# Mutating a nanobody against a DUF2116 family Zn-ribbon protein

The target was a DUF2116 family Zn-ribbon domain-containing protein from Bacteroidota.

Target sequence: MEKVCKECGDKFAGRSDAKFCSDQCRSSFNNKENGYQSSYVRKINAVLRRNRKILSDLNTAEGTEVTASELGRKGFDFEFFTTTYTTPKGEMYQYCYDQGYIEKEPDVFVLVSMEDYD

Starting nanobody (both chains numbered sequentially, with no antibody scheme): QVQLVESGGGLVQPGGSLRLSCAASGFIFRIYAMGWYRQAPGKQRELVARFYSNGNTYYADSVKGRFTISGDNAKNTVYLQMNSLKPEDTAVYYCNAREIIRGYISTVEDYWGQGTQVTVSS

Backbone model:
Amino acid sequence: MEKVCKECGDKFAGRSDAKFCSDQCRSSFNNKENGYQSSYVRKINAVLRRNRKILSDLNTAEGTEVTASELGRKGFDFEFFTTTYTTPKGEMYQYCYDQGYIEKEPDVFVLVSMEDYD
Amino acid sequence: QVQLVESGGGLVQPGGSLRLSCAASGFIFRIYAMGWYRQAPGKQRELVARFYSNGNTYYADSVKGRFTISGDNAKNTVYLQMNSLKPEDTAVYYCNAREIIRGYISTVEDYWGQGTQVTVSS
Repeated sequence: MEKVCKECGDKFAGRSDAKFCSDQCRSSFNNKENGYQSSYVRKINAVLRRNRKILSDLNTAEGTEVTASELGRKGFDFEFFTTTYTTPKGEMYQYCYDQGYIEKEPDVFVLVSMEDYD
Repeated sequence: QVQLVESGGGLVQPGGSLRLSCAASGFIFRIYAMGWYRQAPGKQRELVARFYSNGNTYYADSVKGRFTISGDNAKNTVYLQMNSLKPEDTAVYYCNAREIIRGYISTVEDYWGQGTQVTVSS
């Protein structure tokens, strides 16, 4: 049965489930797919790690408070965090891994951290 | 927990002065900051001034140069000296104490006094 290769577009004979004319075309197609997915994941991970480091570096003493401008000057991205925690009173915390914050007043962010993981 | 008792409010003419006091009791050894908020009728409660255990202070722009916050760690007390009072300073003033509750997820806890009325009127 004649089939069309998904990578190069050449006709080839193959099984009904065959998608590529050769191992070379299959590898090239899969590498493009894996490279894109890996790059996107690495980009998001880099933003999250940078956010965590910014929070950790600023949180030098218990009760450290910062402004949005101070965070922004360090390159902090407010759209990326790993989790949120909402207290019974309805106050929401954002955490980048083990480093977190809450806006307690307009433009007053109190920095918090989780206790050491085991 | 932490209990806060305010005093020193009252009625004063424009340009006058008042001194607010707030004494903390209970489990106070982890309080890292104490301060004053105020709420006028029909307005949101706003931070006025805060005194931190390391000696740092914060003032809202509307009160800078007129209000001075200070603390007495030996008495677990914070004071707000309010000078050059204006009618727009009229509000209920609330004492606040703030701590970090450490845990697997750490949080910020606020404790509040009952409030004291400050009225600036000719």

All structures and binding changes described here were computed, and none was measured.

1. For S106→L, the predicted verdict was worse than the starting design. In CDR3, S106 had hydrogen-bonded through its backbone to target Y95 and through its side chain to the backbone of target S113. The mutant could not be placed reliably. Leucine is bulkier and lacks the hydroxyl, and either difference may have mattered.

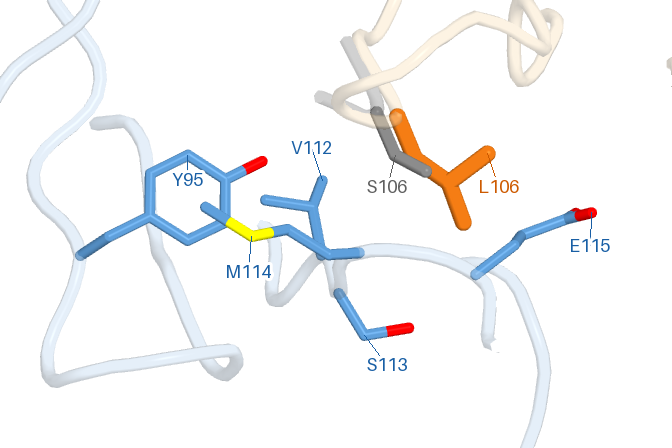
S106→L near target Y95 and S113, with the old side chain gray, the new one orange and target residues blue. Here and below, any dashes link polar atoms that lie close in one sampled model; the text counts only contacts that most of the models share.

2. With Y32→H + T107→W, the predicted interaction was undermined. Y32 in CDR1 had touched target G63 and hydrogen-bonded to target E65, while T107 in CDR3 had rested against target Y85 and Y93. No dependable complex emerged. Histidine's shorter reach or tryptophan's bulk could have been responsible, but the two were not separated.

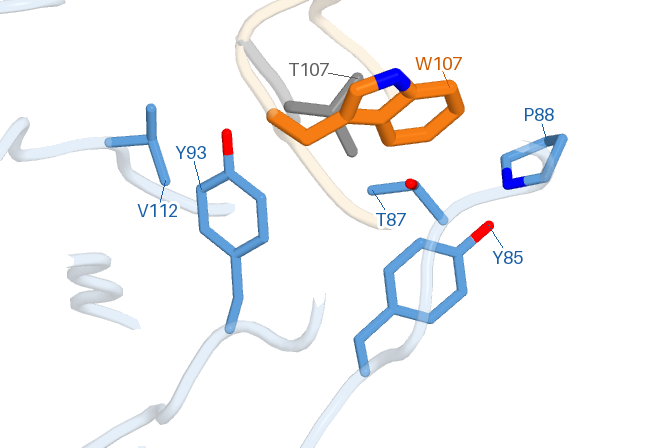
T107→W near target Y85, T87 and Y93.

3. I100→L left predicted binding about unchanged. Both isomers lay against target E62 from CDR3, as might be expected of so conservative a swap. New backbone hydrogen bonds, from binder Y104 to target E115 and binder S106 to target S113, brought no clear benefit, and the mutation was not kept.

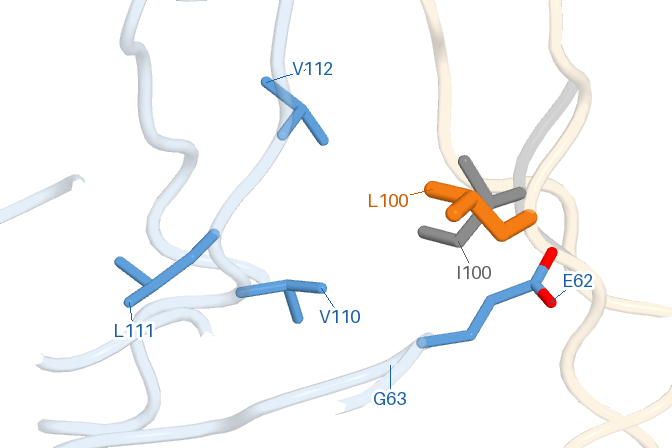
I100→L near target E62, G63 and V110.

4. The binder bearing R98→P was predicted to engage the target far less tightly than the current lead, still the starting design. R98 in CDR3 had formed salt bridges with target E65 and E105 while lying against the like-charged target K104. Proline offers neither the charge nor the reach for those bridges, and its binding position was uncertain.

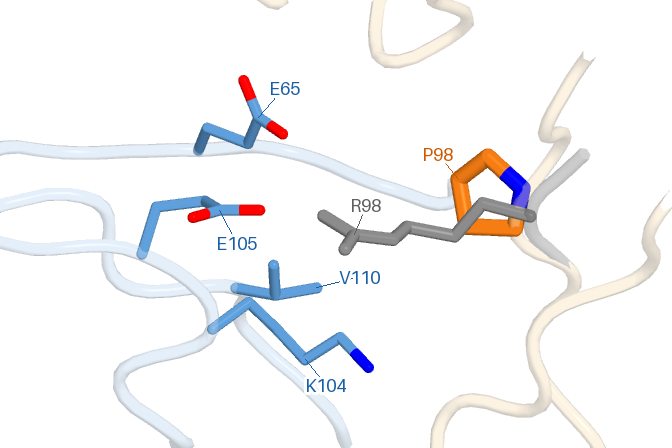
R98→P near target E65, K104 and E105.

5. For R98→W, the predicted verdict was far worse. Again the model found no trustworthy arrangement. A large side chain thus did not replace arginine, which suggested that the positive charge between the two target glutamates mattered more than filling space.

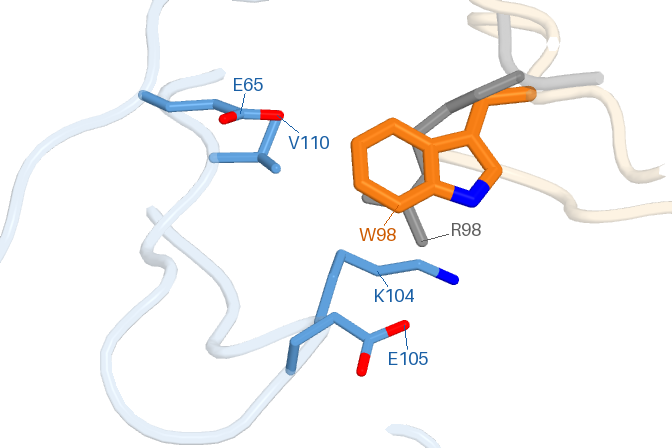
R98→W near target E65, K104 and E105.

6. With V108→L, the predicted interaction was severely undermined. Binder V108 in CDR3 had made a backbone hydrogen bond to target Y93 and nestled against target K104 and V110. The leucine variant had no reliable placement. The site probably fitted valine too closely to accept a longer, differently branched side chain.

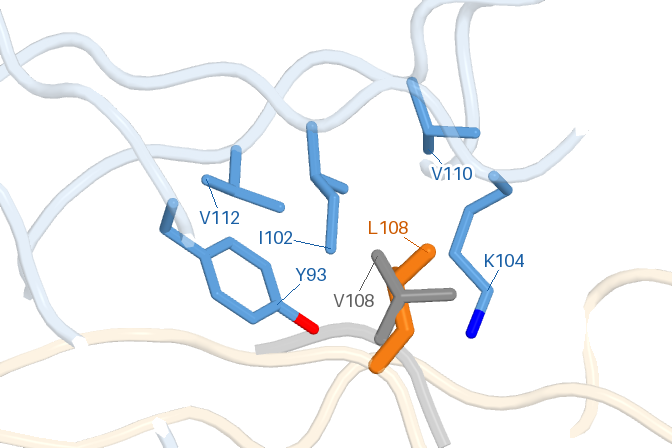
V108→L near target Y93, K104 and V110.

7. G103→S + S106→T weakened predicted binding. G103 in CDR3 had shared a backbone hydrogen bond with target E115, and S106 had bonded to target Y95 and S113. Both mutations added bulk where the loop ran close to the target backbone, but the modelled complex was too uncertain to implicate either.

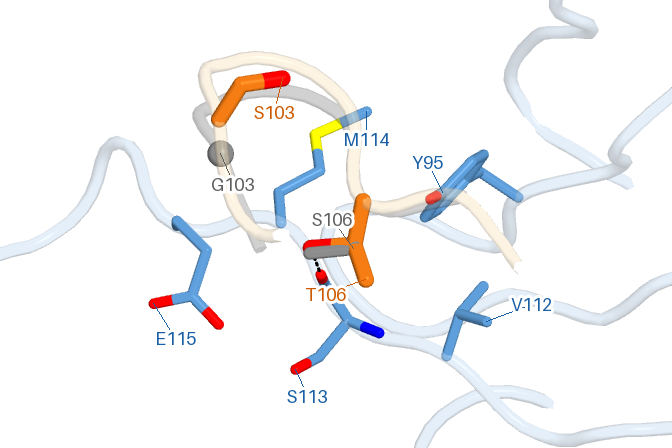
G103→S + S106→T near target Y95, S113 and E115.

8. The binder bearing G103→Y was predicted to engage the target less tightly than the current lead. Tyrosine only grazed target E115, and the backbone hydrogen bond passed to binder Y104. The ring found little to contact and may have cost the loop the flexibility that glycine allowed.

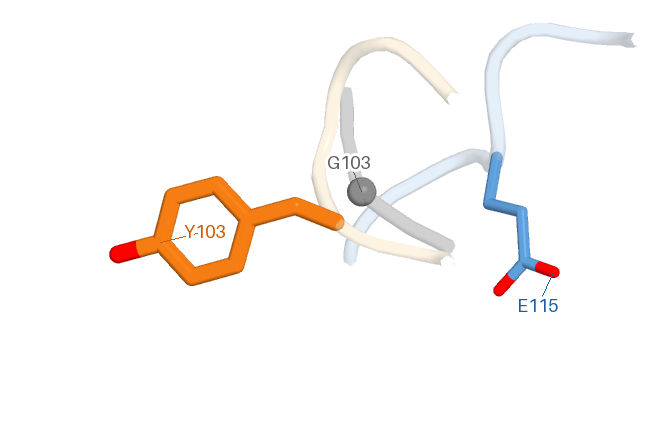
G103→Y near target E115.

9. For Y52→Q, the predicted verdict was better, and this design became the current lead. In CDR2, tyrosine had touched and hydrogen-bonded to target E65. The slimmer glutamine kept the contact but bonded to that residue's backbone, perhaps allowing a closer fit, and binder Y32 also settled against it. In CDR3, Y104 and S106 gained backbone bonds to target E115 and S113, while G103 lost its bond, and I100 and R102 lost contacts with target E62.

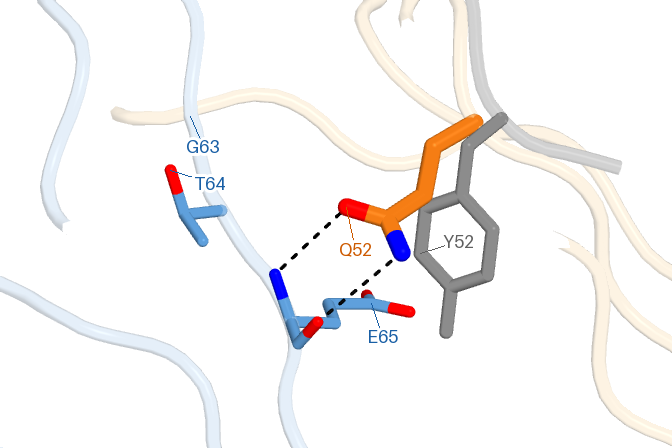
Y52→Q near target G63, T64 and E65, with the old binder laid onto the new pose.

10. With S106→T alone, the predicted interaction was undermined. Threonine kept both of serine's hydrogen bonds to target S113 and added contacts with target Y95 and V112, so the local contacts did not explain the decline. The cost may have arisen elsewhere, since binder Q52 traded its packing and its bond to the target E65 backbone for a side-chain bond.

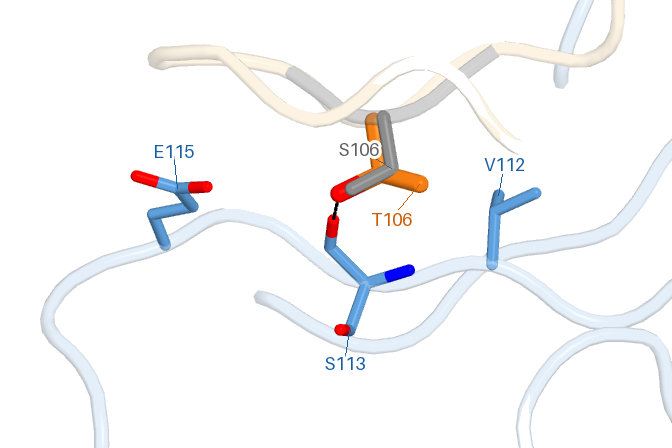
S106→T near target V112, S113 and E115.

11. Y104→R left predicted binding about unchanged and was not kept. Arginine preserved this CDR3 position's backbone bond to target E115 but lost tyrosine's packing and backbone bond with target Y117. The latter contacts therefore appeared dispensable.

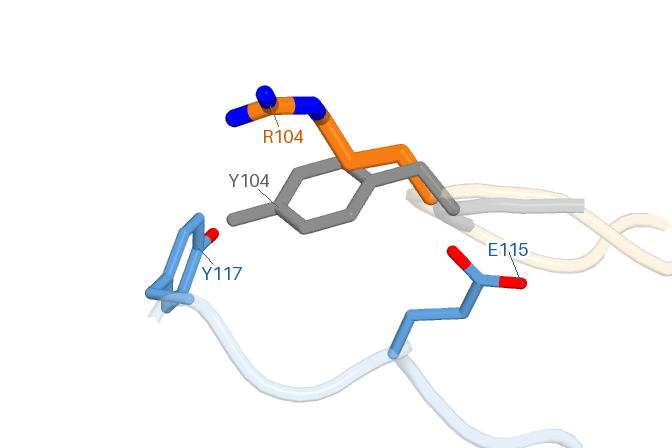
Y104→R near target E115 and Y117.

12. The binder bearing R98→N was predicted to engage the target far less tightly than the current lead. Short, neutral asparagine made no lasting target contact, forfeiting the bridges to target E65 and E105. Renewed CDR3 contacts with target E62 did not compensate. Like proline and tryptophan, it pointed to a need for a long, positive side chain.

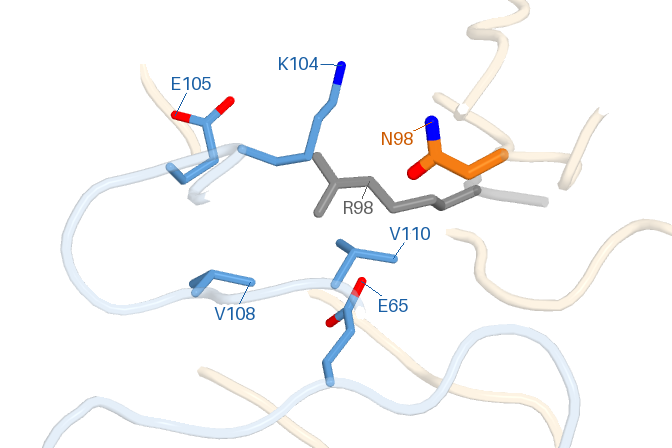
R98→N near target E65, K104 and E105.

13. For A33→Y, the predicted verdict was far worse. A33 in CDR1 had only brushed target E65, yet the tyrosine variant could not be positioned with confidence. The ring probably crowded the neighbouring polar contacts, so a residue with little contact need not have room to grow.

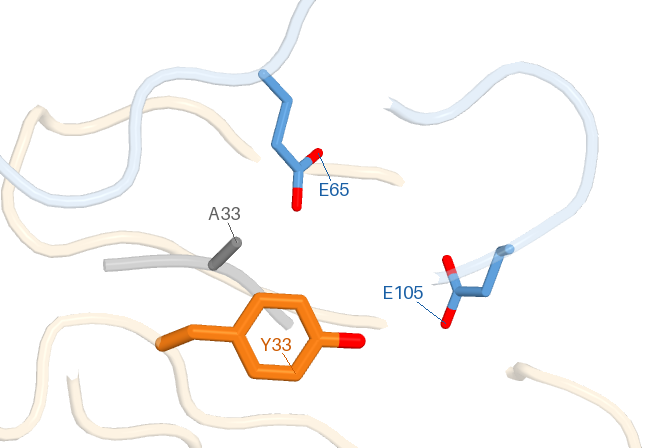
A33→Y near target E65 and E105.

14. With I100→L + Y104→R, the predicted interaction was reinforced, and this design became the current lead. L100 lay against target E62, which isoleucine had only skimmed. R104 kept the backbone bond to target E115 and this time rested against target Y117. In CDR2, R50 gained packing with target E65, and Y58 with target T67 and V108. Each mutation had been neutral alone, though I100→L was tested before Y52→Q, so neither could take sole credit.

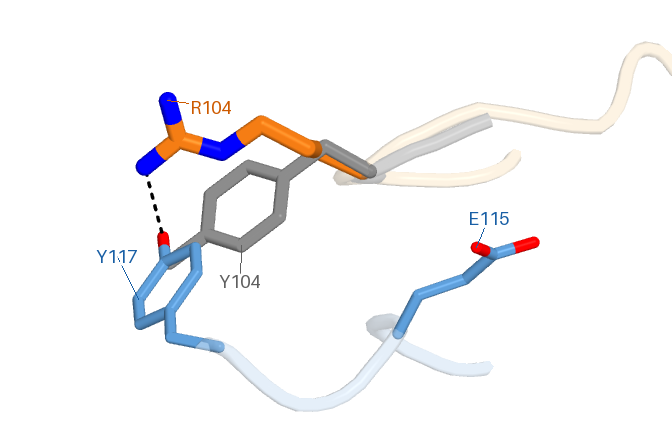
Y104→R near target E115 and Y117.

15. Q52→R greatly weakened predicted binding. Arginine formed a salt bridge with target E65 and bonded to the backbone of target G63, but glutamine's bond to the E65 backbone disappeared. Binder Y32 also lost its hold on target E65. The longer side chain seemed to disrupt more than its new charge pair repaid.

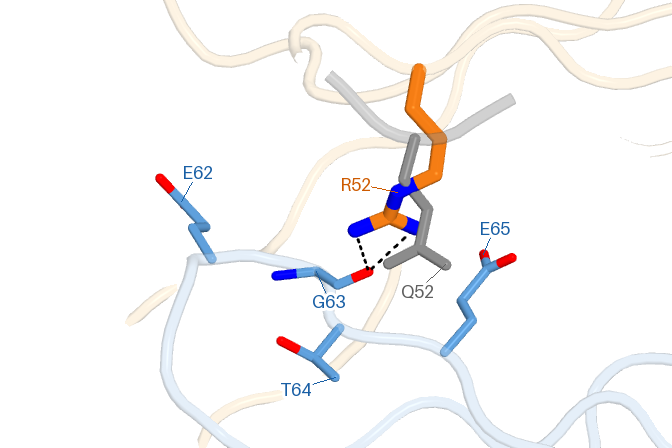
Q52→R near target G63, T64 and E65.

16. The binder bearing D110→Q was predicted to engage the target far less tightly than the current lead. D110 in CDR3 had formed a salt bridge with target K104, despite lying near the like-charged target E105. Glutamine lost the bridge and only grazed E105, while binder Y58 left target T67. The attraction apparently outweighed the nearby repulsion.

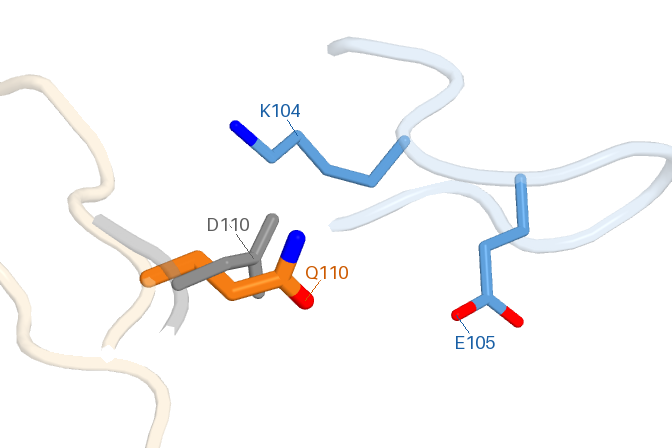
D110→Q near target K104 and E105.

17. For R50→E, the predicted verdict was far worse. The reversal replaced a salt bridge to target E65 with two neighbouring negative charges. Binder Q52 lost its bond to that residue's backbone, and binder Y58 lost its packing, consistent with repulsion unsettling CDR2.

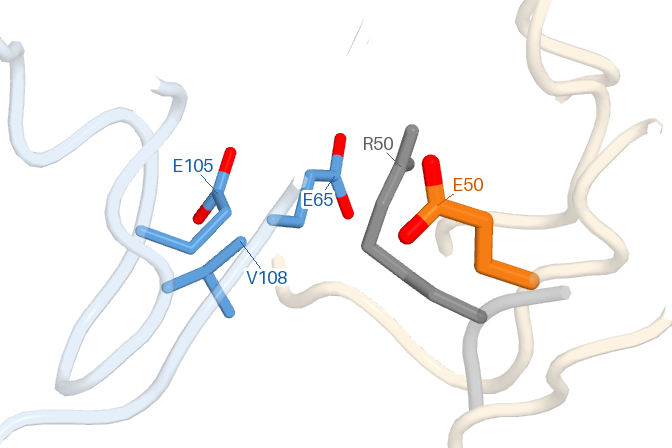
R50→E near target E65, E105 and V108.

18. With I105→Y, the predicted interaction was reinforced, and this design became the current lead. In CDR3, isoleucine had contacted target Y85 and Y95. Tyrosine kept both and also reached target M114, while binder G103 regained its backbone bond to target E115. The broad ring probably covered this aromatic and hydrophobic patch more fully.

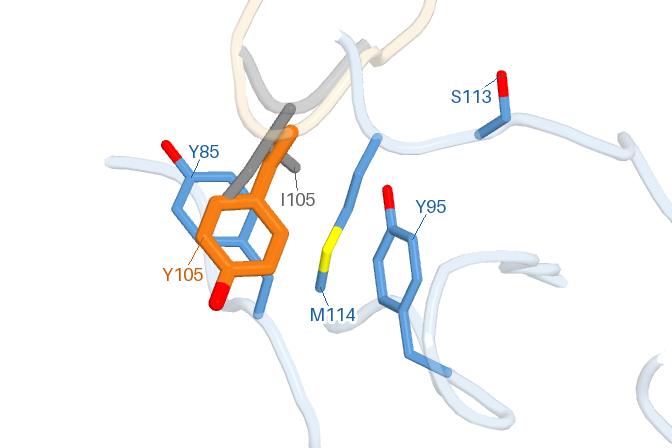
I105→Y near target Y85, Y95 and M114.

19. R102→K left predicted binding about unchanged and was not kept. In CDR3, arginine had bonded to the backbone of target A61 and formed a salt bridge with target E115. Lysine lay against target E62 and E115 and bridged to E62 instead. Either positive residue seemed to suit this acidic spot.

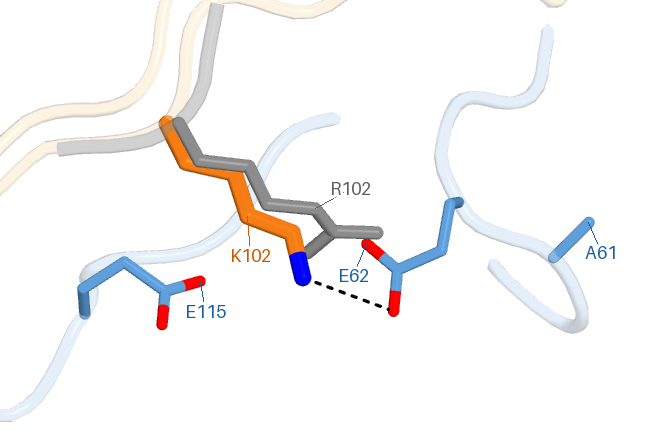
R102→K near target A61, E62 and E115.

The best design carried Y52→Q + I100→L + Y104→R + I105→Y. Its interface was modelled with confidence, and it was predicted to bind far better than the starting nanobody.

Final sequence: QVQLVESGGGLVQPGGSLRLSCAASGFIFRIYAMGWYRQAPGKQRELVARFQSNGNTYYADSVKGRFTISGDNAKNTVYLQMNSLKPEDTAVYYCNARELIRGRYSTVEDYWGQGTQVTVSS

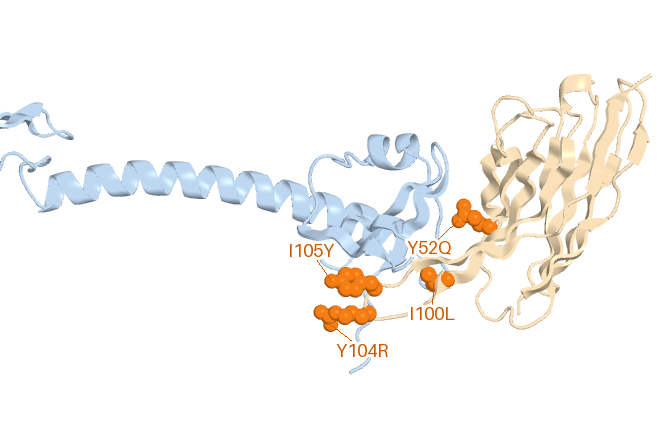
The whole final complex, with the target pale blue, the binder pale orange and side chains that differ from the start as orange spheres.

Against this target, the predictions favored complementary charges at three binder positions: R98 between target E65 and E105, R50 beside target E65, and D110 opposite target K104. Around target E65 they also favored glutamine at binder position 52 over tyrosine or arginine, supported by binder Y32 and a small residue at 33.

Along CDR3, they favored a tyrosine at 105 against target Y85, Y95 and M114, with compact residues nearby: glycine at 103, serine at 106 and valine at 108. This stretch made backbone hydrogen bonds to target Y93, Y95, S113 and E115. Leucine at binder position 100 and arginine at 104 helped as a pair, and position 102 accepted arginine or lysine.

The predictions disfavored removing or reversing the three key charges, and adding bulk at binder positions 33, 103, 106 or 108, where even one extra carbon could be costly.